The binder covered a surface of the carboxypeptidase regulatory-like domain-containing protein from Blastopirellula made up of several strands and their neighbouring loops. Aliphatic and aromatic side chains lay there among acidic and basic ones. The binder was a helical miniprotein of 94 residues.

Target sequence: MKRSLPYYLSTLLLLTGCSSYASQIETIAVQGIVQMEGKPVENVEVAFLSEDLPMAFGITDAEGKYELATRRYGKGASPGDYTAKIYMTDKTAIGGTGRKVRIPKVYSEKGVAAVTVDADSGSQFDFDLVSKPPRKPKDWNEQEGEQ

Starting binder: DEIYRLMDELMGGRLSPDFPELFRNMMRNMGPEMRREMVRLLRQARQLPPEVFQEIFDDFLRDMRRAGPGAGEATRVSILRFMSELRQALKALQ

Modelled complex:
């Protein structure tokens, strides 16, 4: 039985796809600060989610600072549109205090903001969370942490 | 369970001894829609070179172990990251 050309093409793609797909995605450095009502939040995961782009993520430090990385592609996130979400960990606390803080579930379920990663307009995204976010979706985006 | 069967198949029957515990934690943190999407991705992942899937899966298990059994939100991040990495690997085959 002769080998088909489609099999050769599939085999060649498999041999190169593992390395090639990682090298073909550019990223832009993305960083920011997460606060809860003006105080830094330590040890939360910040995730930028897209249906079409690779997920980027970071974890906040004691000053609430995070830097995103896209696993296998490097620091930052690919340019495009994302939903930013904030996820608690078992170590989530007000920065530098050890005092645990509750992050409202809406920030992980619906997200904190729609964001666009773009070399020209933005690589810095700060999120100021509130302990009692609005229940209606259009009111929670980019709000100050007054409530 | 179809997700367990697919993961076992894709790993060639070489699942780690702690996988049953990790699997229970994973499933506890997935709703019906996410479970359907996971099945879809795992079925498509049969197209991947085994070493590509295994690398992505090993990273996923490492994330799950780091999250721990009581950290549901960190577990959901790990699941979403795994699904995103599968999508990107499958996209690269196209």
């Amino acid at each position: 039985m002769k080998r088909s050309l489609p099999y050769y093409l599939s085999t060649l793609l498999l041999l190169t796809g593992c390395s090639s797909y990682a090298s073909q995605i550019e990223t832009i450095a993305v960083q920011g600060i997460v606060q809860m009502e003006g105080k830094p939040v330590e040890n939360v995961e910040v995730a930028f989610l897209s249906e079409d782009l690779p997920m980027a993520f970071g974890i906040t430090d004691a000053e609430g600072k995070y830097e995103l990385a896209t696993r296998r592609y490097g620091k930052g996130a690919s340019p495009g549109d994302y939903t930013a979400k904030i996820y608690m960990t078992d170590k989530t606390a007000i920065g530098g205090t050890g005092r645990k803080v509750r992050i409202p579930k809406v920030y992980s379920e619906k997200g904190v903001a729609a964001v666009t990663v773009d070399a020209d307009s933005g690589s810095q995204f700060d999120f100021d969370l509130v302990s009692k976010p609005p229940r209606k979706p259009k009111d929670w985006n980019e709000q100050e942490g007054e409530q | 369970d179809e997700i367990y069967r697919l993961m076992d198949e894709l790993m060639g029957g070489r699942l780690s001894p702690d996988f049953p515990e990790l699997f229970r934690n994973m499933m506890r943190n997935m709703g019906p829609e996410m479970r359907r999407e996971m099945v879809r991705l795992l079925r498509q992942a049969r197209q991947l070179p085994p070493e590509v899937f295994q690398e992505i899966f090993d990273d996923f298990l490492r994330d799950m172990r780091r999250a721990g059994p009581g950290a549901g939100e960190a577990t959901r991040v790990s699941i979403l990251r795994f699904m995103s990495e599968l999508r990107q690997a499958l996209k690269a085959l196209q």

The binder's fifth helix supplied most of the starting interface, touching the target's L49, M55, F57 and Y87, while acidic residues on its fourth and fifth helices paired with the target's R71 and R72. All structures and outcomes here came from computation, and none from experiment. Each step made one substitution in the binder and was compared with the working design, the best one up to that point.

## Step 1: R81K

The binder's R81, on the fifth helix, lay against the target's M55, F57 and R71, close to the positive charge of the last. Honestly, the R81K mutant looked like a large step backward in predicted binding. It could not be placed reliably on the target. Lysine kept the charge but lacked arginine's flat guanidinium group, which may have been useful for packing.

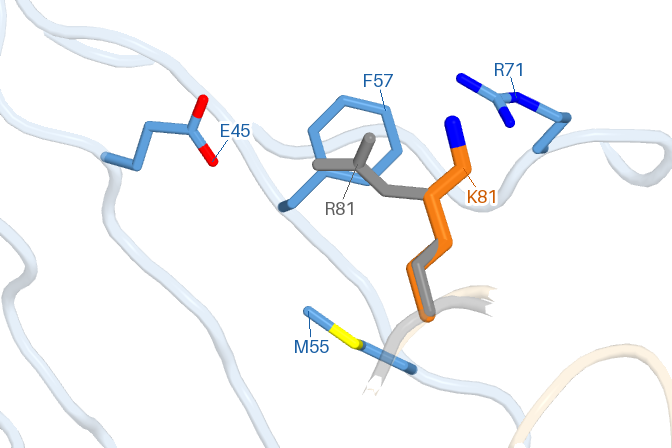
R81K near the target's M55, F57 and R71, overlaid on the earlier pose, with the old side chain gray, the new one orange and target residues blue. The close-ups each come from a single predicted structure, whose polar contacts are dashed; only those that persist from model to model count as bonds in the text.

## Step 2: L80D

The binder's L80, one position earlier, touched the target's L49. Note: L80D was expected to weaken the complex greatly. No dependable binding mode emerged. In this design, trading a nonpolar contact for a charge that is costly to bury was probably more than the interface could bear.

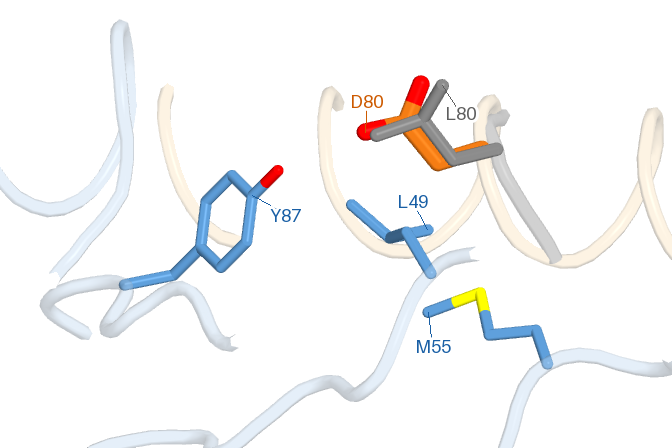
L80D overlaid on the earlier pose, beside the target's L49, M55 and Y87.

## Step 3: V77W

The binder's V77, also on the fifth helix, rested against the target's strand residues E45 and Y87. The V77W variant's predicted affinity decreased sharply. Its position on the target was uncertain, perhaps because the two fused rings of tryptophan were too bulky for the site.

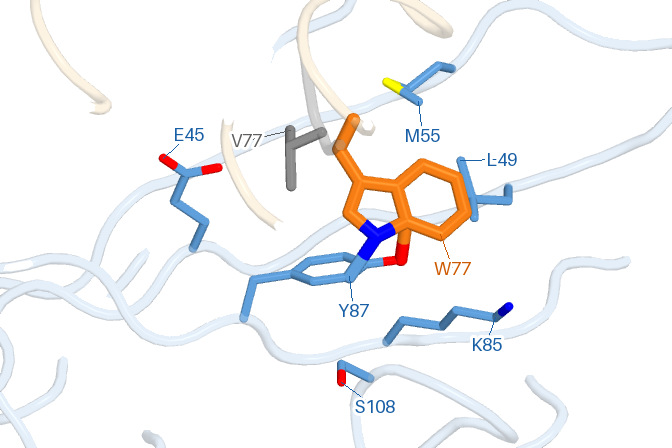
V77W with the target's E45, L49, M55 and Y87.

## Step 4: E85M

The binder's E85 formed salt bridges from the fifth helix to the target's R71 and R72. The way I saw it, E85M was a heavy loss for predicted binding. The model found no convincing arrangement of the two proteins. Methionine cannot pair with arginine's charge, so losing the bridges was the likely cause.

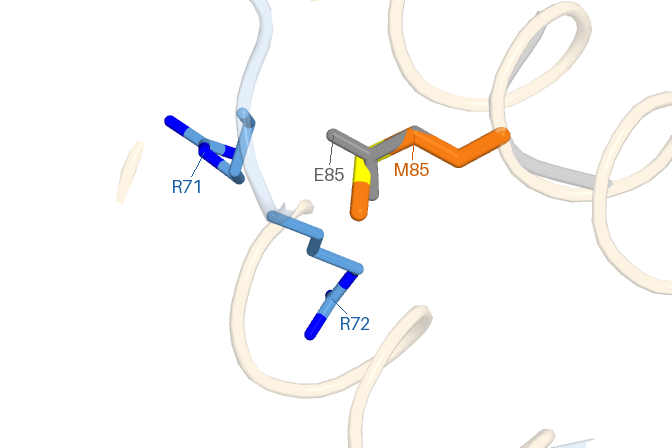
E85M overlaid on the earlier pose, next to the target's R71 and R72.

## Step 5: E73R

The binder's E73, early in the fifth helix, touched the target's Y87 and hydrogen-bonded to its S108 and the backbone of its M88. Honestly, the E73R mutant looked far worse in the prediction. Its placement was unreliable. Arginine is longer, oppositely charged and a hydrogen-bond donor, so it presumably could not stand in for an acceptor.

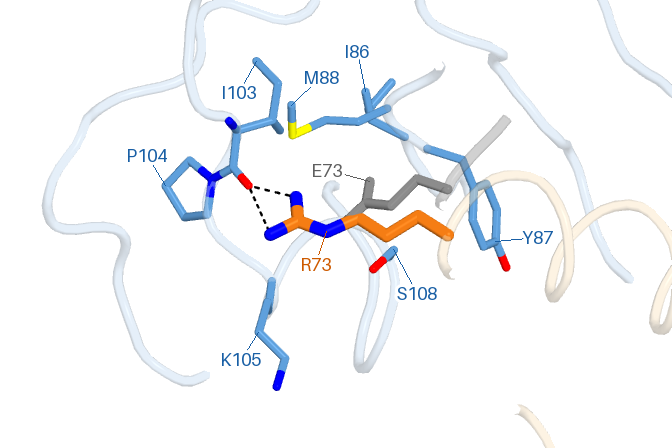
E73R among the target's Y87, M88, K105 and S108.

## Step 6: Q88L

The binder's Q88, late in the fifth helix, touched P54 in a target loop and hydrogen-bonded to the backbone of the target's D52. Note: Q88L was expected to weaken the complex. Leucine retained only the P54 contact, apparently giving up the hydrogen bond without reaching anything new.

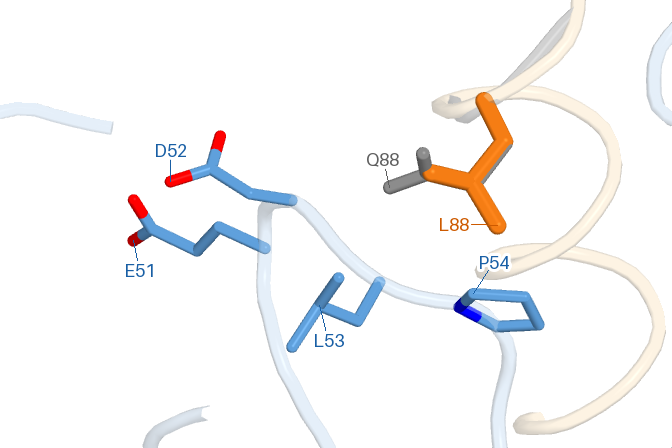
Q88L by the target's D52, L53 and P54, with the old binder overlaid on the new pose.

## Step 7: V77A

V77A shortened the binder's valine that met the target's E45 and Y87. The variant's computed affinity decreased steeply, and no trustworthy pose was found. A lone methyl group probably left too little surface to pack with.

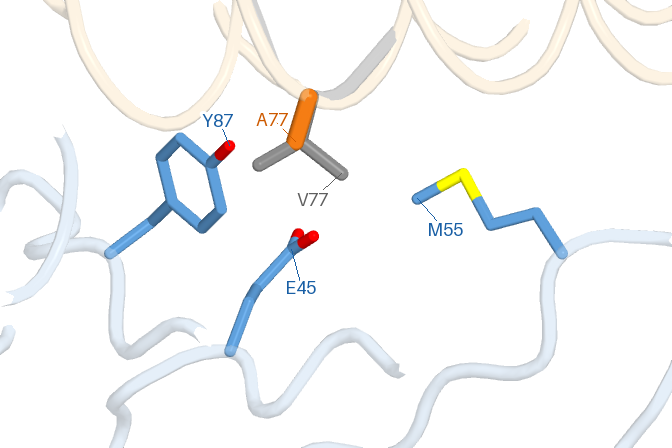
V77A overlaid on the earlier pose, with the target's E45, M55 and Y87.

## Step 8: V77F

V77F put an aromatic ring at the same position, against the target's E45 and Y87. The way I saw it, this was a gain for predicted binding, and it became the working design. Phenylalanine kept both contacts and added the target's A47, M55 and F57. Elsewhere, the binder's L80 reached the target's Y87, its S84 pressed against the target's M55, and its A74 made a backbone-to-backbone hydrogen bond with the target's M88. A single ring seemed to fill space that valine and alanine left empty, without the bulk of tryptophan.

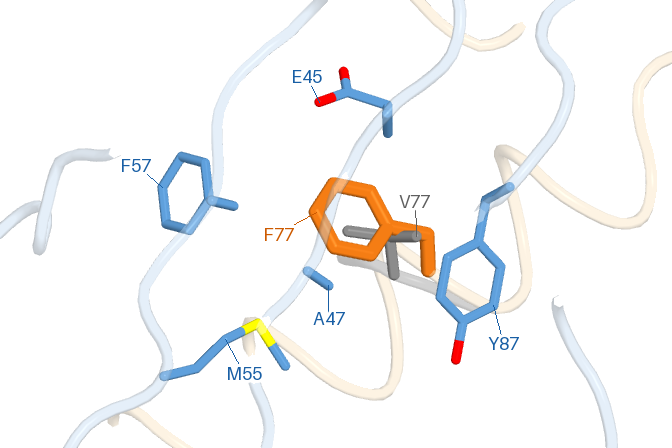
V77F with the target's E45, A47, M55, F57 and Y87.

## Step 9: Q88M

In the working design, the binder's Q88 touched only the target's P54. Honestly, the Q88M mutant looked like an improvement in modelled binding, and it was carried forward. Methionine lay along the target's D52, L53 and P54, although the backbone bond from the binder's A74 disappeared. Its flexible, unbranched chain may have followed the loop better than leucine, which had been tested before V77F.

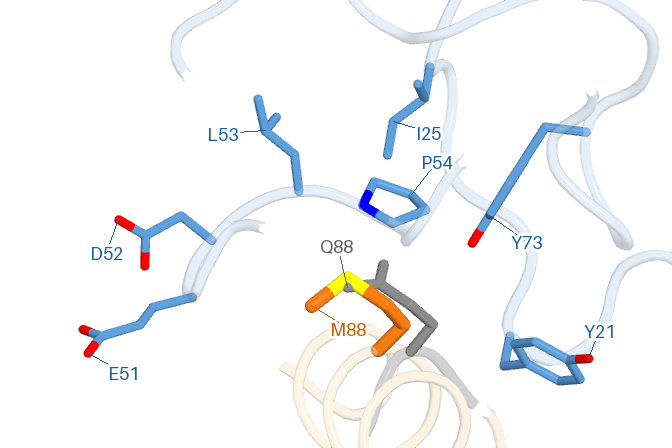
Q88M beside the target's D52, L53, P54 and Y73.

## Step 10: E85W

The binder's E85 still bridged the target's R71 and R72. Note: E85W was expected to weaken the complex severely. The variant had no credible docked position. Tryptophan can stack against arginine, but its result matched methionine's, suggesting that the negative charge was what counted.

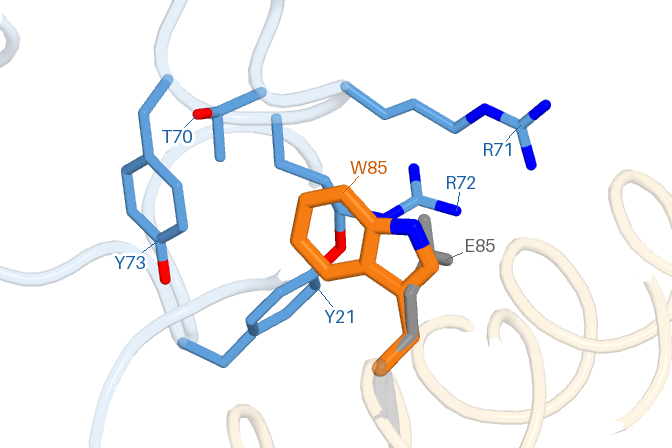
E85W overlaid on the earlier pose, near the target's Y21, R71, R72 and Y73.

## Step 11: R81Q

R81Q neutralized the binder's arginine that lay against the target's M55, F57 and R71. The variant's predicted affinity decreased substantially. Glutamine touched only M55, and the binder's S84 stopped packing against that same methionine. Removing the repulsion from R71 apparently did not make up for the lost packing.

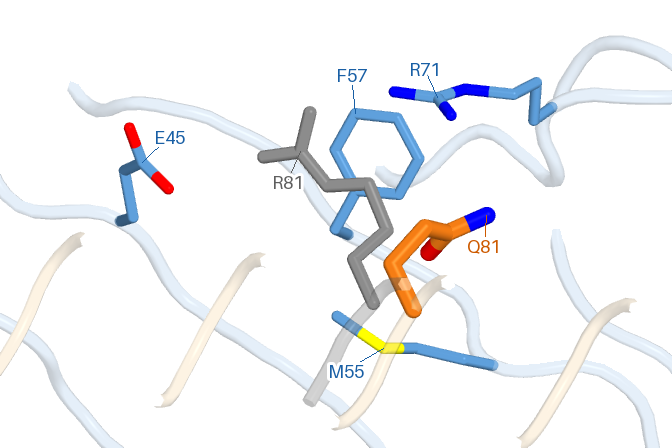
R81Q with the target's M55, F57 and R71.

## Step 12: D63K

The binder's D63, on the fourth helix, formed a salt bridge with the target's R71. The way I saw it, D63K was a major loss for predicted binding. The complex could not be modelled with confidence. Reversing the charge probably turned an attraction into a repulsion.

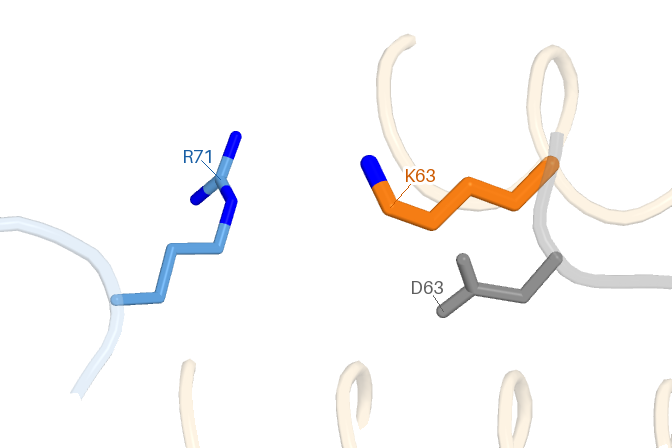
D63K and the target's R71.

## Step 13: R81L

R81L placed a nonpolar side chain where the binder's arginine touched the target's M55, F57 and R71. Honestly, this mutant looked like an improvement in computed binding, and it became the working design. Leucine held on to M55 and F57 and put no positive charge beside R71. Taken with lysine and glutamine, this suggested that the position needed good packing on both hydrophobic residues, ideally without a charge.

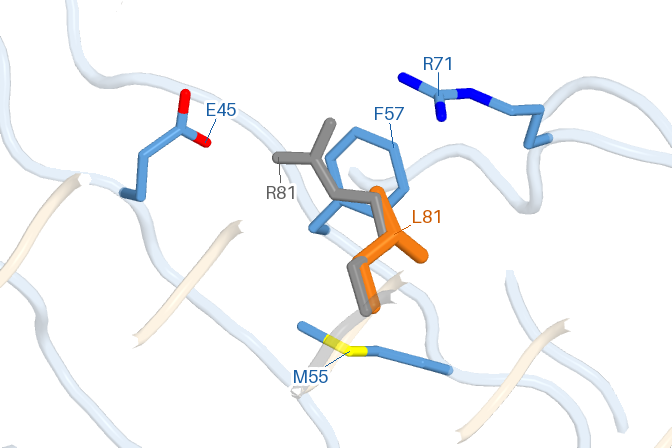
R81L near the target's M55, F57 and R71.

## Step 14: D59N

The binder's D59, on the fourth helix, touched the target's R71 and formed a salt bridge with its R72. Note: D59N was expected to weaken the complex. Asparagine stayed against R71 but lost the bridge, and the binder's M88 lost contact with the target's D52. Since the two side chains are nearly the same shape, the missing charge was the likeliest reason.

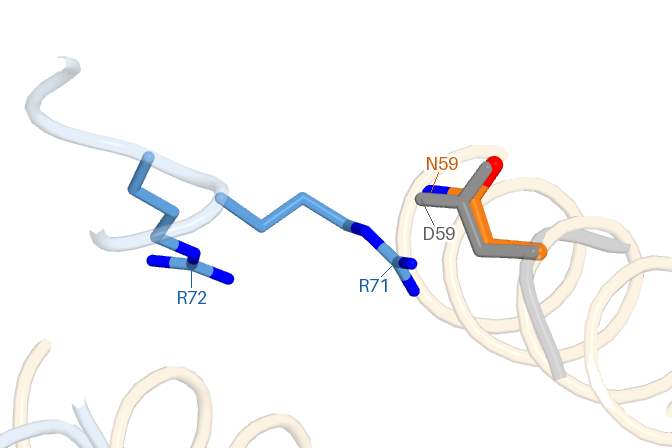
D59N with the target's R71 and R72.

## Step 15: M88F

The binder's M88 lay along the target's D52, L53 and P54. The M88F variant's predicted affinity was roughly maintained, and the working design kept methionine. Phenylalanine touched the target's P54 and Y73, while the binder's E55 came against the target's R72. The new contacts seemed to offset the lost ones.

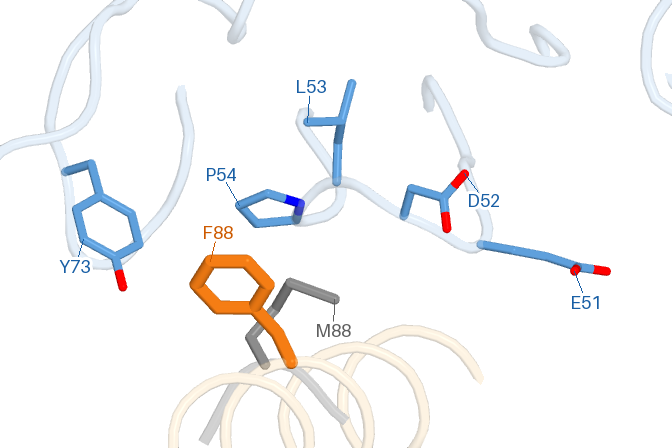
M88F beside the target's D52, L53, P54 and Y73.

## Step 16: L80D

The binder's L80 now touched the target's L49 and Y87, in a design carrying V77F + R81L + Q88M. The way I saw it, L80D was a gain for predicted binding this time, and it was kept. The binder shifted, with aspartate lying against the target's L49 and M55 and hydrogen-bonding to its Y87. The binder's R87 reached the target's E51, while its F77 left the target's A47. The improved packing nearby may have let the helix settle where aspartate had a polar partner, though no variant showed which earlier substitution reversed the result of step 2.

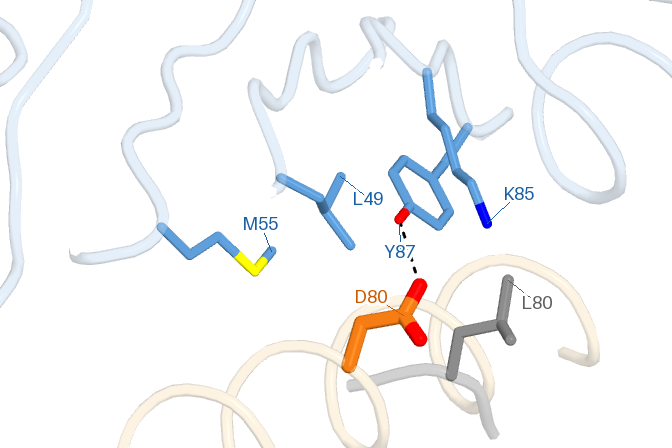
L80D with the target's L49, M55, K85 and Y87.

## Step 17: F77Y

The binder's F77 sat against the target's E45, M55, F57 and Y87. Honestly, the F77Y mutant looked like a step backward in predicted binding. Tyrosine touched the same residues, so the contacts did not explain the drop. Its hydroxyl may have been costly to bury.

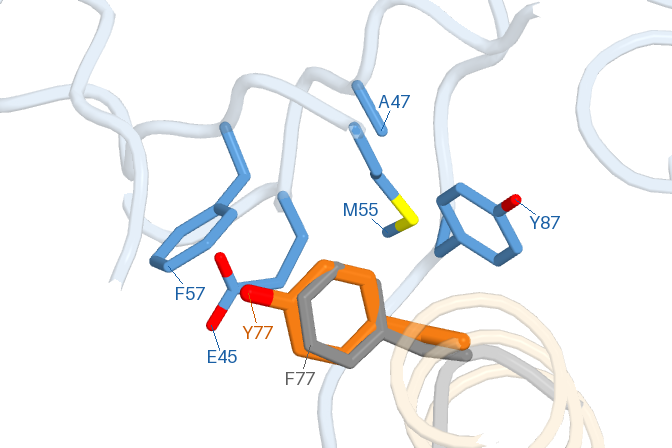
F77Y among the target's E45, A47, M55, F57 and Y87.

## The resulting design

The best design was the one from step 16, carrying V77F + L80D + R81L + Q88M. It was predicted to bind far better than the starting binder, with a confidently modelled interface.

Final binder: DEIYRLMDELMGGRLSPDFPELFRNMMRNMGPEMRREMVRLLRQARQLPPEVFQEIFDDFLRDMRRAGPGAGEATRFSIDLFMSELRMALKALQ

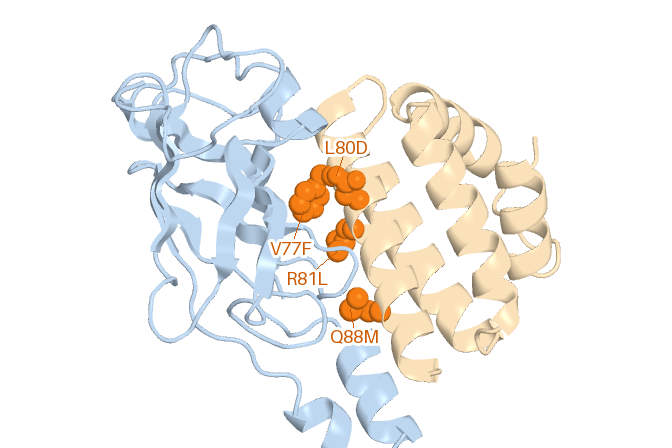
The whole final complex, with the target pale blue, the binder pale orange and side chains that differ from the start as orange spheres.

## What the target wanted

The predictions favored a hydrophobic core against the target's M55, F57 and Y87, supplied by phenylalanine at binder position 77 and leucine at 81. Alanine, tryptophan and tyrosine at 77 fared poorly, as did lysine and glutamine at 81. At binder position 88, methionine and phenylalanine served about equally well against the loop around the target's P54, whereas leucine had fallen short of glutamine in the starting design.

Around that core, the predictions favored acidic side chains: binder positions 59, 63 and 85 toward the target's R71 and R72, and position 73 toward its S108 and M88 backbone. Every attempt to neutralize or reverse one of these lowered predicted binding. Aspartate at binder position 80, hydrogen-bonded to the target's Y87, was favored only with the other three substitutions present, so it was best treated as part of that set.